# Designing a minibinder against the RimO N-terminal domain

The target is the MTTase N-terminal domain of the ribosomal protein uS12 methylthiotransferase RimO from Aliarcobacter butzleri.

Target sequence: KTLHMVSLGCTKNLVDSEVMLGRLSDYQLTDDAQNADVIIVNTCGFIDSAKQESINTILSLHEDRKNESVLVMAGCLSERYKEELQKELPEIDVFTGVGDYDRIDELVNEKRS

Starting binder sequence: MSRELRRAVRLHRTVLRLSGIEPKSLRASMRLAASAYLEYKRRSGLSAKEVGFSVISEILRIYRENPGFDASDPEDFRAAHEEILRRLLQ

Computed backbone of the complex, before any changes:
């Protein structure tokens, strides 16, 4: 099973990405998002351009991903705007915040079943 | 409507919501975004991403600099559309 990880923005997001990768160690990393079983976008939302890039990345990945894949939005944009994003982007399978990163494997496995 | 145009309009709506901007008419704002996107895409030859980001950035600027801006007002719409293209095509 394969994982495609996109880390946007700051150094904090890189650290958080490593935590999530550690919990998903049974997944093989891939650059091939179209065929990945799980896609995680660790978003940034500090400035307008980061919001634009984060949302565009999510939309682009969704358009190209296989139907059975799980699309995860993580990071500060997801944490801060979860309610709005759930309404605007219903195709996202999992929204995570800082408190969820050490259990990301549980969240993903629940959606894959 | 093309896949790229749908994404650009959707990006516009989402970014406005996340920026705390409440347009007087969301539908009119989306029409402005679509119209500017299509014309800038045609005239520039740039990628869908580049055009979409540029158009959104200009529309955010218009809302922030013009508190009374109303995309459903035909004069506001026309002026904004002209201004966006003028600035982007320089």
């Amino acid at each position: 099973k394969t994982l495609h990880m996109v880390s946007l923005g700051c150094t904090k997001n890189l650290v958080d990405s490593e935590v999530m990768l550690g919990r998903l160690s049974d997944y093989q990393l891939t650059d091939d998002a179209q065929n990945a079983d799980v896609i995680i976008v660790n978003t940034c939302g500090f400035i307008d351009s980061a919001k634009q890039e984060s949302i565009n990345t999510i939309l682009s990945l969704h358009e190209d991903r296989k139907n059975e894949s799980v699309l995860v939005m993580a990071g500060c944009l997801s944490e801060r705007y979860k309610e709005e994003l759930q309404k605007e982007l219903p195709e996202i399978d999992v929204f995570t915040g800082v408190g969820d990163y050490d259990r990301i494997d549980e969240l993903v496995n629940e959606k894959r079943s | 409507m093309s896949r790229e145009l749908r994404r650009a309009v959707r990006l516009h709506r989402t970014v406005l919501r996340l920026s705390g901007i409440e347009p007087k008419s969301l539908r009119a704002s989306m029409r402005l975004a679509a119209s500017a996107y299509l014309e800038y895409k045609r005239r520039s030859g740039l990628s869908a991403k580049e055009v979409g980001f540029s158009v959104i950035s200009e529309i955010l600027r218009i809302y922030r600099e013009n508190p009374g801006f109303d995309a459903s007002d035909p004069e506001d719409f026309r002026a904004a559309h002209e201004e966006i293209l003028r600035r982007l095509l320089q």

All structures and changes in binding described here are computational predictions, not measurements.

## 1. L11G, T14Y and L18I

The starting binder is the current lead. On its first helix, L11 rests against target I55 and N56, and T14 against I55. Binder L18 nestles among target I55, L77, Y81 and L85, while its backbone hydrogen-bonds to K51 and Y81.

If these replacements are made, the binder is predicted to bind far worse. It has no reliable placement on the target. Stripping a side chain at 11, adding a bulky ring at 14 and moving a branch at 18 could each spoil the fit around target I55.

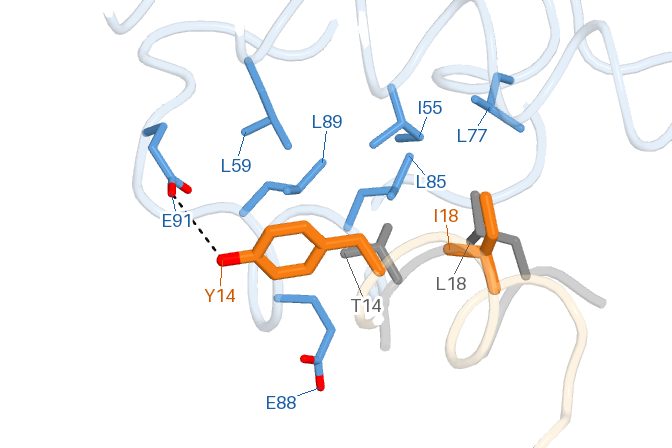
Binder replacements L18I and T14Y, with old side chains in gray, new ones in orange and target residues, including I55, L77 and L85, in blue. Here and below, any dashes link polar atoms that lie close in one sampled model; the discussion ignores those that don't recur across predictions.

## 2. R3Y

Binder R3, near the start of helix 1, lies against target E63 and forms salt bridges with E63 and D64.

Following R3Y, predicted binding is greatly reduced. Tyrosine still touches target E63 and hydrogen-bonds to it, but lacks the charge for a salt bridge, which may explain the loss. Contacts also shift elsewhere, with binder K49 losing its bridge to target E53, so the cause may not be purely local.

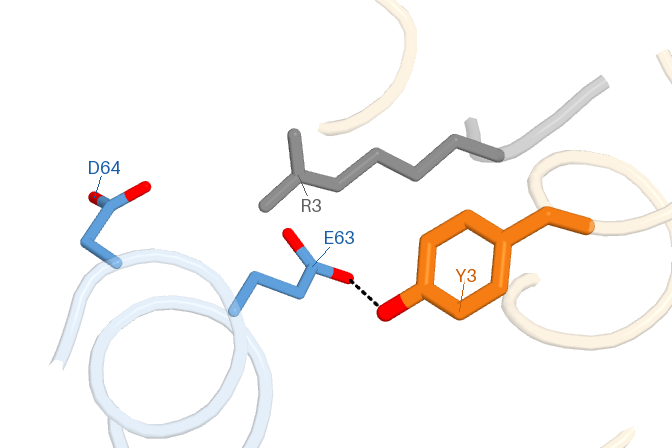
Binder replacement R3Y beside target E63 and D64.

## 3. L18H

This design changes only binder L18, the leucine surrounded by target I55, L77, Y81 and L85.

With histidine there, binding is expected to decrease sharply relative to the current lead. No dependable bound arrangement emerges. The likely reason is that a flat, polar ring is a poor substitute for leucine in such a hydrophobic pocket.

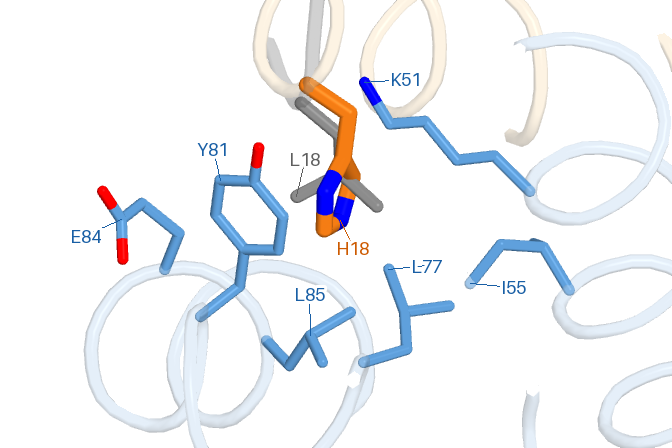
Binder replacement L18H, laid onto the earlier design's pose, among target I55, L77, Y81 and L85.

## 4. L11F

Binder L11, which lies against target I55 and N56, becomes a larger, aromatic residue.

The predicted call on L11F is that it greatly reduces binding. Phenylalanine keeps those neighbors and adds target Q52, while binder R17 loses touch with target E84. These contacts do not explain so large a drop, though the ring may be too bulky to fit comfortably between the helices.

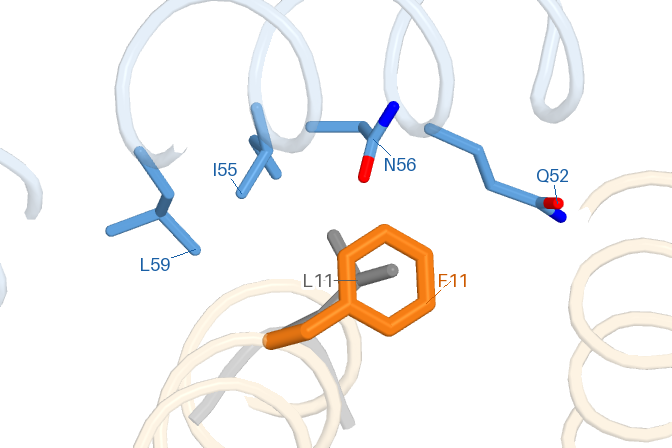
Binder replacement L11F with target Q52, I55, N56 and L59.

## 5. R3E, L18R and R64K

Binder R3 pairs with target E63 and D64, binder L18 fills the hydrophobic pocket, and binder R64, on helix 3, forms a salt bridge with target D48.

This design's predicted affinity is far lower than that of the current lead, and its position on the target is uncertain. Glutamate facing acidic residues and arginine in a nonpolar pocket are both plausible causes. R64K preserves the charge, but its effect cannot be separated from theirs.

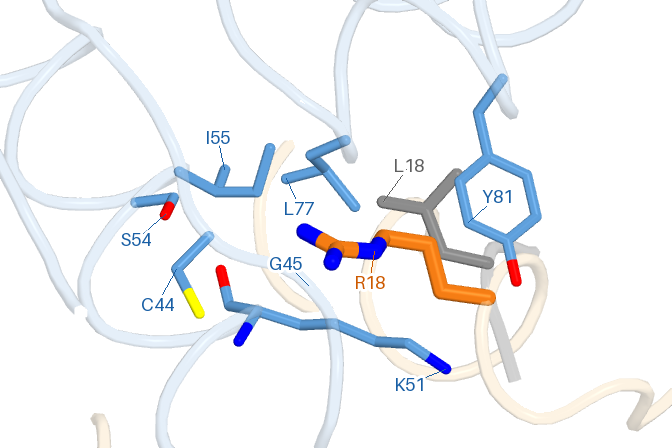
Binder replacement L18R, laid onto the earlier design's pose, near target K51, I55, L77 and Y81.

## 6. R10K, T14V and A36V

On helix 1, binder R10 touches target L59, hydrogen-bonds to the backbone of E88 and forms a salt bridge with E91. Binder T14 touches target I55, while binder A36, on helix 2, has no consistent target contact.

If these replacements are made, the binder is predicted to bind better, and this design becomes the current lead. K10 retains target L59 and E91, V14 reaches target L89 as well as I55, and V36 stays out of the interface. Valine has a methyl where threonine has a hydroxyl, which plausibly suits these hydrophobic neighbors, although no single replacement can be credited.

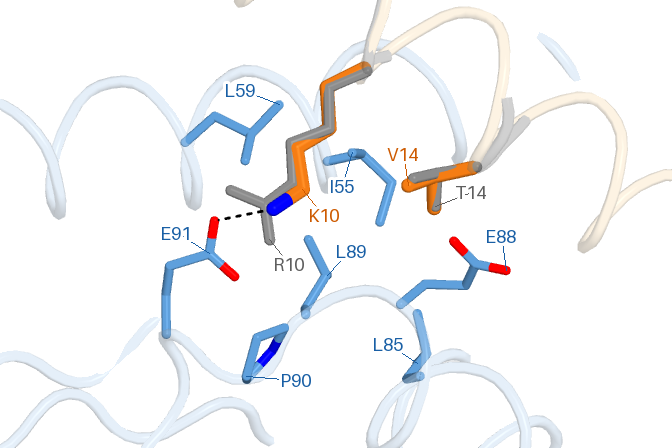
Binder replacements R10K and T14V with target I55, L59, L89 and E91.

## 7. V14T, V15N and R64N

Binder V14 sits against target I55 and L89, its helix 1 neighbor V15 touches target Q52, and binder R64 pairs with target D48.

Following these replacements, modelled binding is greatly reduced, and the binder cannot be placed with confidence. Making the hydrophobic face of helix 1 more polar probably weakens its packing, while neutral asparagine at 64 cannot sustain the salt bridge.

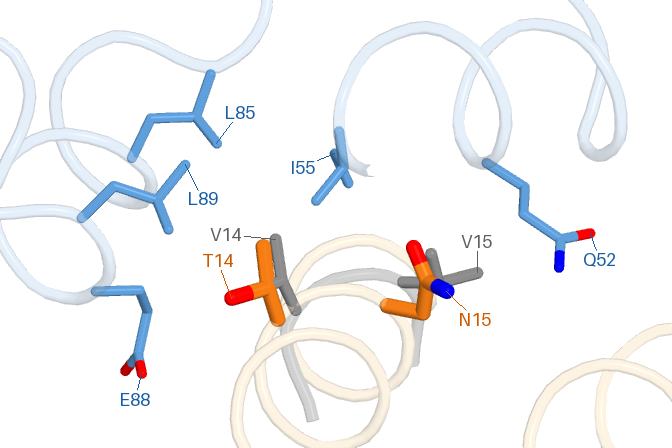
Binder replacements V14T and V15N near target Q52, I55 and L89.

## 8. L18I, S57K and L60K

Binder L18 occupies the hydrophobic pocket. On binder helix 3, S57 hydrogen-bonds to target Q52, and L60 only grazes target D48 and Q52.

With these replacements, binding is expected to decrease relative to the current lead. I18 touches target K51, Y81 and L85 but no longer reaches I55 or L77, suggesting that isoleucine fills the pocket less well. Binder K57 finds no lasting partner, and K60 gains a salt bridge to target D48 as R64 loses its own. Binder V15 and I56 also lose contact with target Q52.

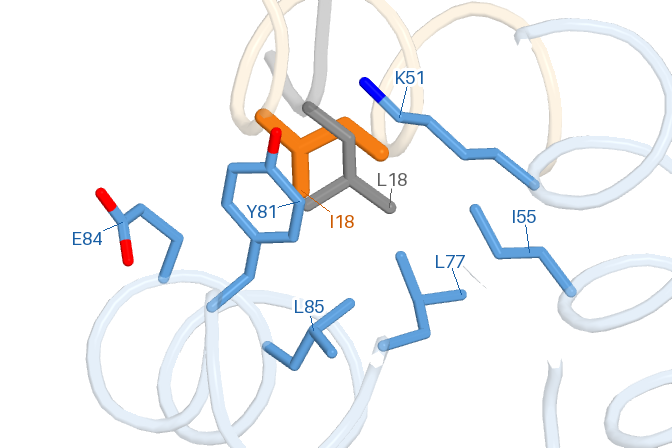
Binder replacement L18I among target K51, I55, L77, Y81 and L85.

## 9. R7H

Binder R7, on helix 1, lies across target L59 and S60 and forms a salt bridge with E63.

The R7H design's computed affinity is higher than that of the current lead, so it takes over, carrying K10, V14 and V36 with it. Histidine fits against target L59, S60 and E63 and hydrogen-bonds to N56 and E63. A compact ring able to donate and accept hydrogen bonds appears to suit this spot better than a long, charged side chain.

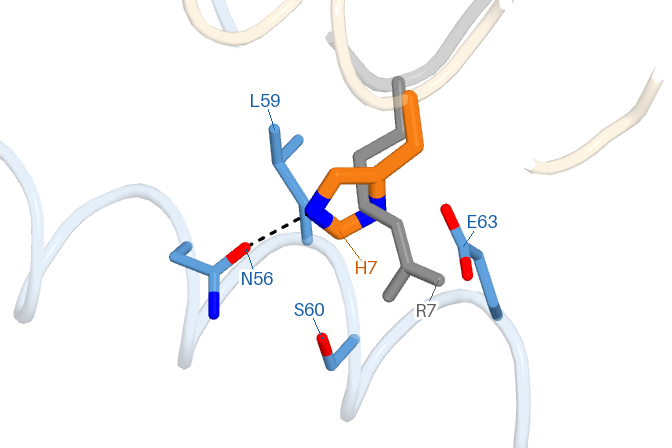
Binder replacement R7H with target N56, L59, S60 and E63.

## 10. V15M

In the current lead, binder V15 touches target Q52 and I55.

The predicted call on V15M is that it does little to binding, so it is not kept. The longer methionine reaches target D48, K51 and Q52 but leaves I55. Elsewhere, binder R6 gains a salt bridge to target E63 while binder H7 loses its hydrogen bonds, so gains and losses may cancel.

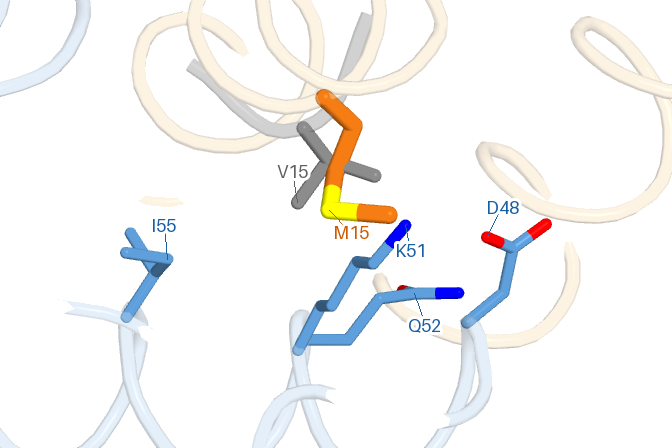
Binder replacement V15M with target D48, K51, Q52 and I55.

## 11. R17H, K49R and S57G

Binder R17, on helix 1, touches target E84 and forms a salt bridge with E88. On helix 3, binder K49 pairs with target E53, and binder S57 hydrogen-bonds to target Q52.

If these replacements are made, the binder is predicted to bind far worse. H17 merely brushes target E84, R49 turns to hydrogen bonds with target N56 and S60, and G57 bonds to target Q52 through its backbone. The lost salt bridges are a likely cause, and glycine may also destabilize the helix.

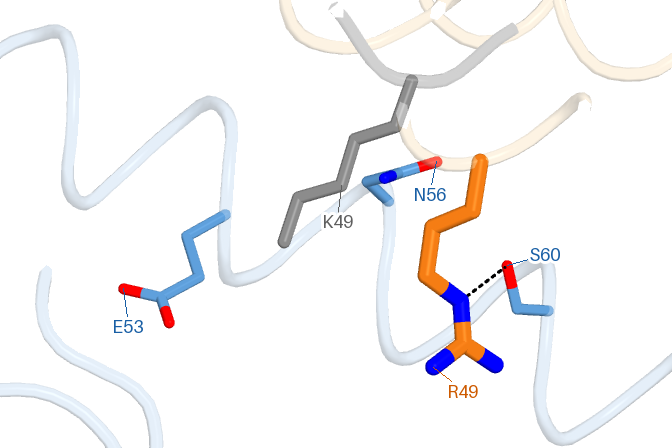
Binder replacement K49R near target E53, N56 and S60.

## 12. S57E

This design changes only binder S57, the serine that hydrogen-bonds to target Q52.

Following S57E, predicted binding is essentially unaltered, and the current lead stays. Glutamate makes only glancing contact with target Q52, suggesting that the serine's hydrogen bond contributes little.

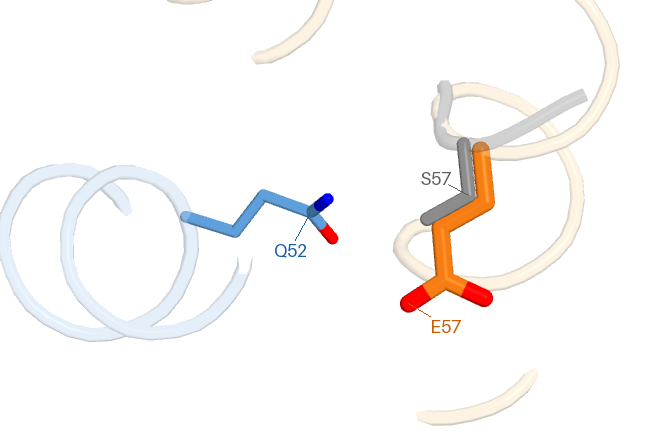
Binder replacement S57E beside target Q52.

## 13. K10R, L11V and K49E

Binder K10 touches target L59 and pairs with E91, binder L11 rests on target I55 and N56, and binder K49 pairs with target E53.

With these replacements, binding is expected to fall far below that of the current lead. No trustworthy complex is predicted. Since the starting binder accommodates arginine at 10, the likelier causes are valine falling short of target I55 and the reversed charge facing target E53.

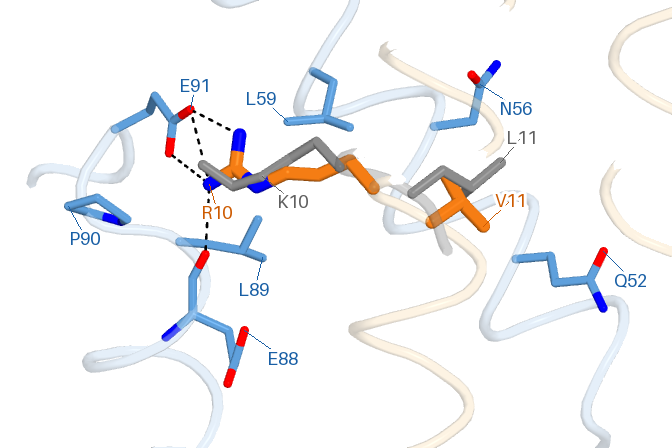
Binder replacements K10R and L11V near target N56, L59, E88 and E91.

## 14. K49E, S57R and F69I

Binder K49 forms a salt bridge with target E53, and binder S57 a hydrogen bond with target Q52. F69 lies in a binder loop without regular target contact.

This design's predicted affinity is lower than that of the current lead. E49 hydrogen-bonds to target N56 instead, R57 scarcely reaches target Q52, and I69 remains outside the interface. Target E53 loses both its salt bridge and its contact with binder F53, which may account for the decline.

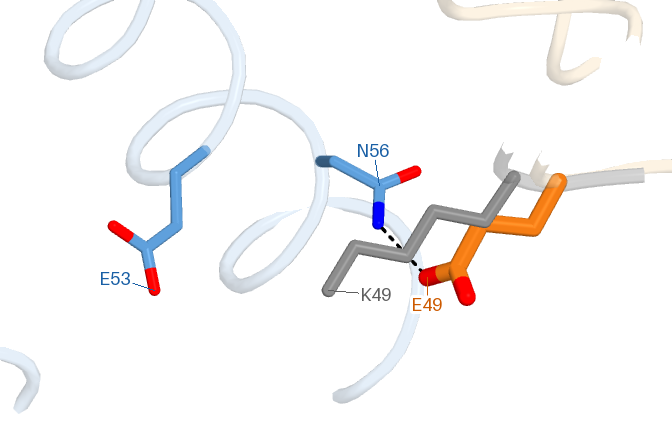
Binder replacement K49E with target E53 and N56.

## 15. H7R, K10E and K49R

Binder H7 hydrogen-bonds to target N56 and E63, while binder K10 and K49 pair with target E91 and E53, respectively.

The predicted call on this combination is that it greatly reduces binding. R49 keeps its salt bridge, and R7 regains one with target E63, though this undoes the favorable replacement of design 9. E10 still touches target L59 but brings a negative charge close to E91, and that repulsion probably adds to the loss.

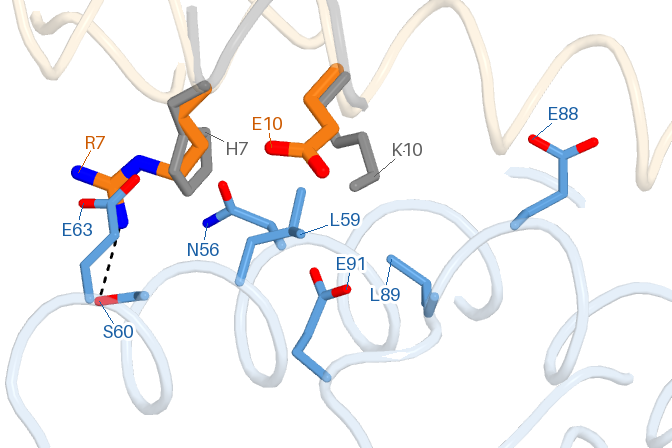
Binder replacements H7R and K10E with target N56, L59, E63 and E91.

## 16. A8Y, V15M and I56T

Binder A8, on helix 1, has no persistent target contact. Binder V15 touches target Q52 and I55, and binder I56, on helix 3, also touches target Q52.

If these replacements are made, the binder is predicted to bind better, and this design becomes the current lead. Y8 stays out of the interface, M15 spans target D48, K51 and Q52, and T56 keeps the contact with target Q52. Binder K10, R13 and F53 gain interactions with target L89, E88 and Q52, respectively, while binder L18 loses its backbone hydrogen bonds. Because V15M alone is neutral, the gain presumably needs at least one of the other replacements, but the contacts do not show which.

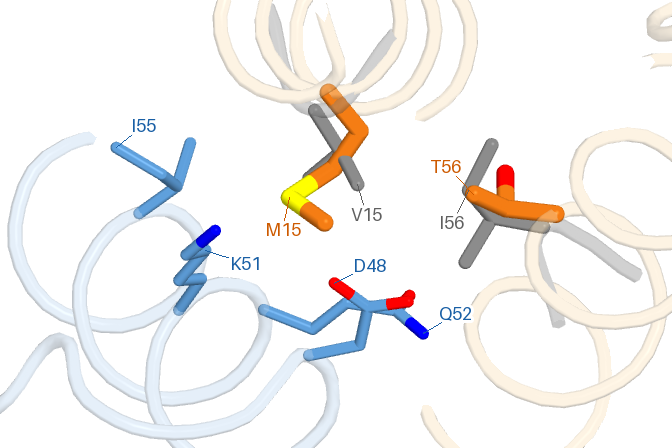
Binder replacements V15M and I56T with target D48, K51, Q52 and I55.

## The resulting binder

Design 16 is the best overall and is predicted to bind far better than the start, with a confidently modelled interface. It carries R7H, A8Y, R10K, T14V, V15M, A36V and I56T.

Final sequence: MSRELRHYVKLHRVMLRLSGIEPKSLRASMRLAASVYLEYKRRSGLSAKEVGFSVTSEILRIYRENPGFDASDPEDFRAAHEEILRRLLQ

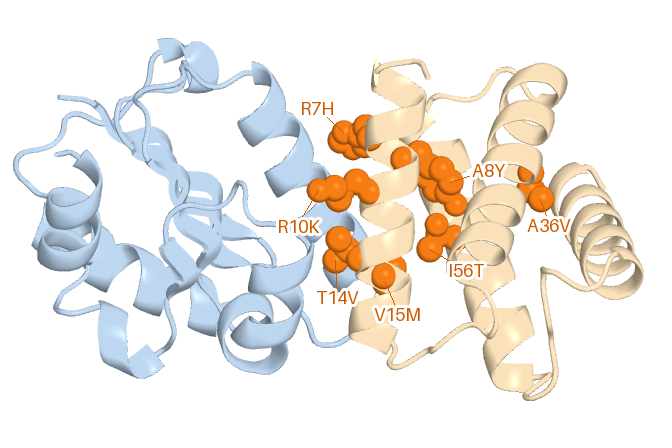
The whole final complex, with the target in pale blue, the binder in pale orange and side chains that differ from the start as orange spheres.

## What this target wants from a binder

The predictions favor a closely fitted hydrophobic face on binder helix 1: leucine at 11 against target I55, valine at 14 against I55 and L89, and leucine at 18 among I55, L77, Y81 and L85. Binder position 15 accepts valine or methionine.

Around that core, they favor histidine at binder position 7, hydrogen-bonding to target N56 and E63. They also favor positive side chains facing the target's acidic residues: binder K10 with target E91, R13 and R17 with E88, K49 with E53, and R64 with D48. Support for these pairs comes from modelled contacts and combined replacements, so their individual weights are unknown. On helix 3, binder F53 and T56 cover target Q52, while position 57 tolerates serine or glutamate.

The predictions disfavor phenylalanine at binder position 11, histidine at 18 and tyrosine at 3, even though R3 is not among the final contacts. Less directly, they argue against shrinking L11, putting isoleucine or arginine at 18, making 14 and 15 polar together, or placing negative charge at 10 or 49.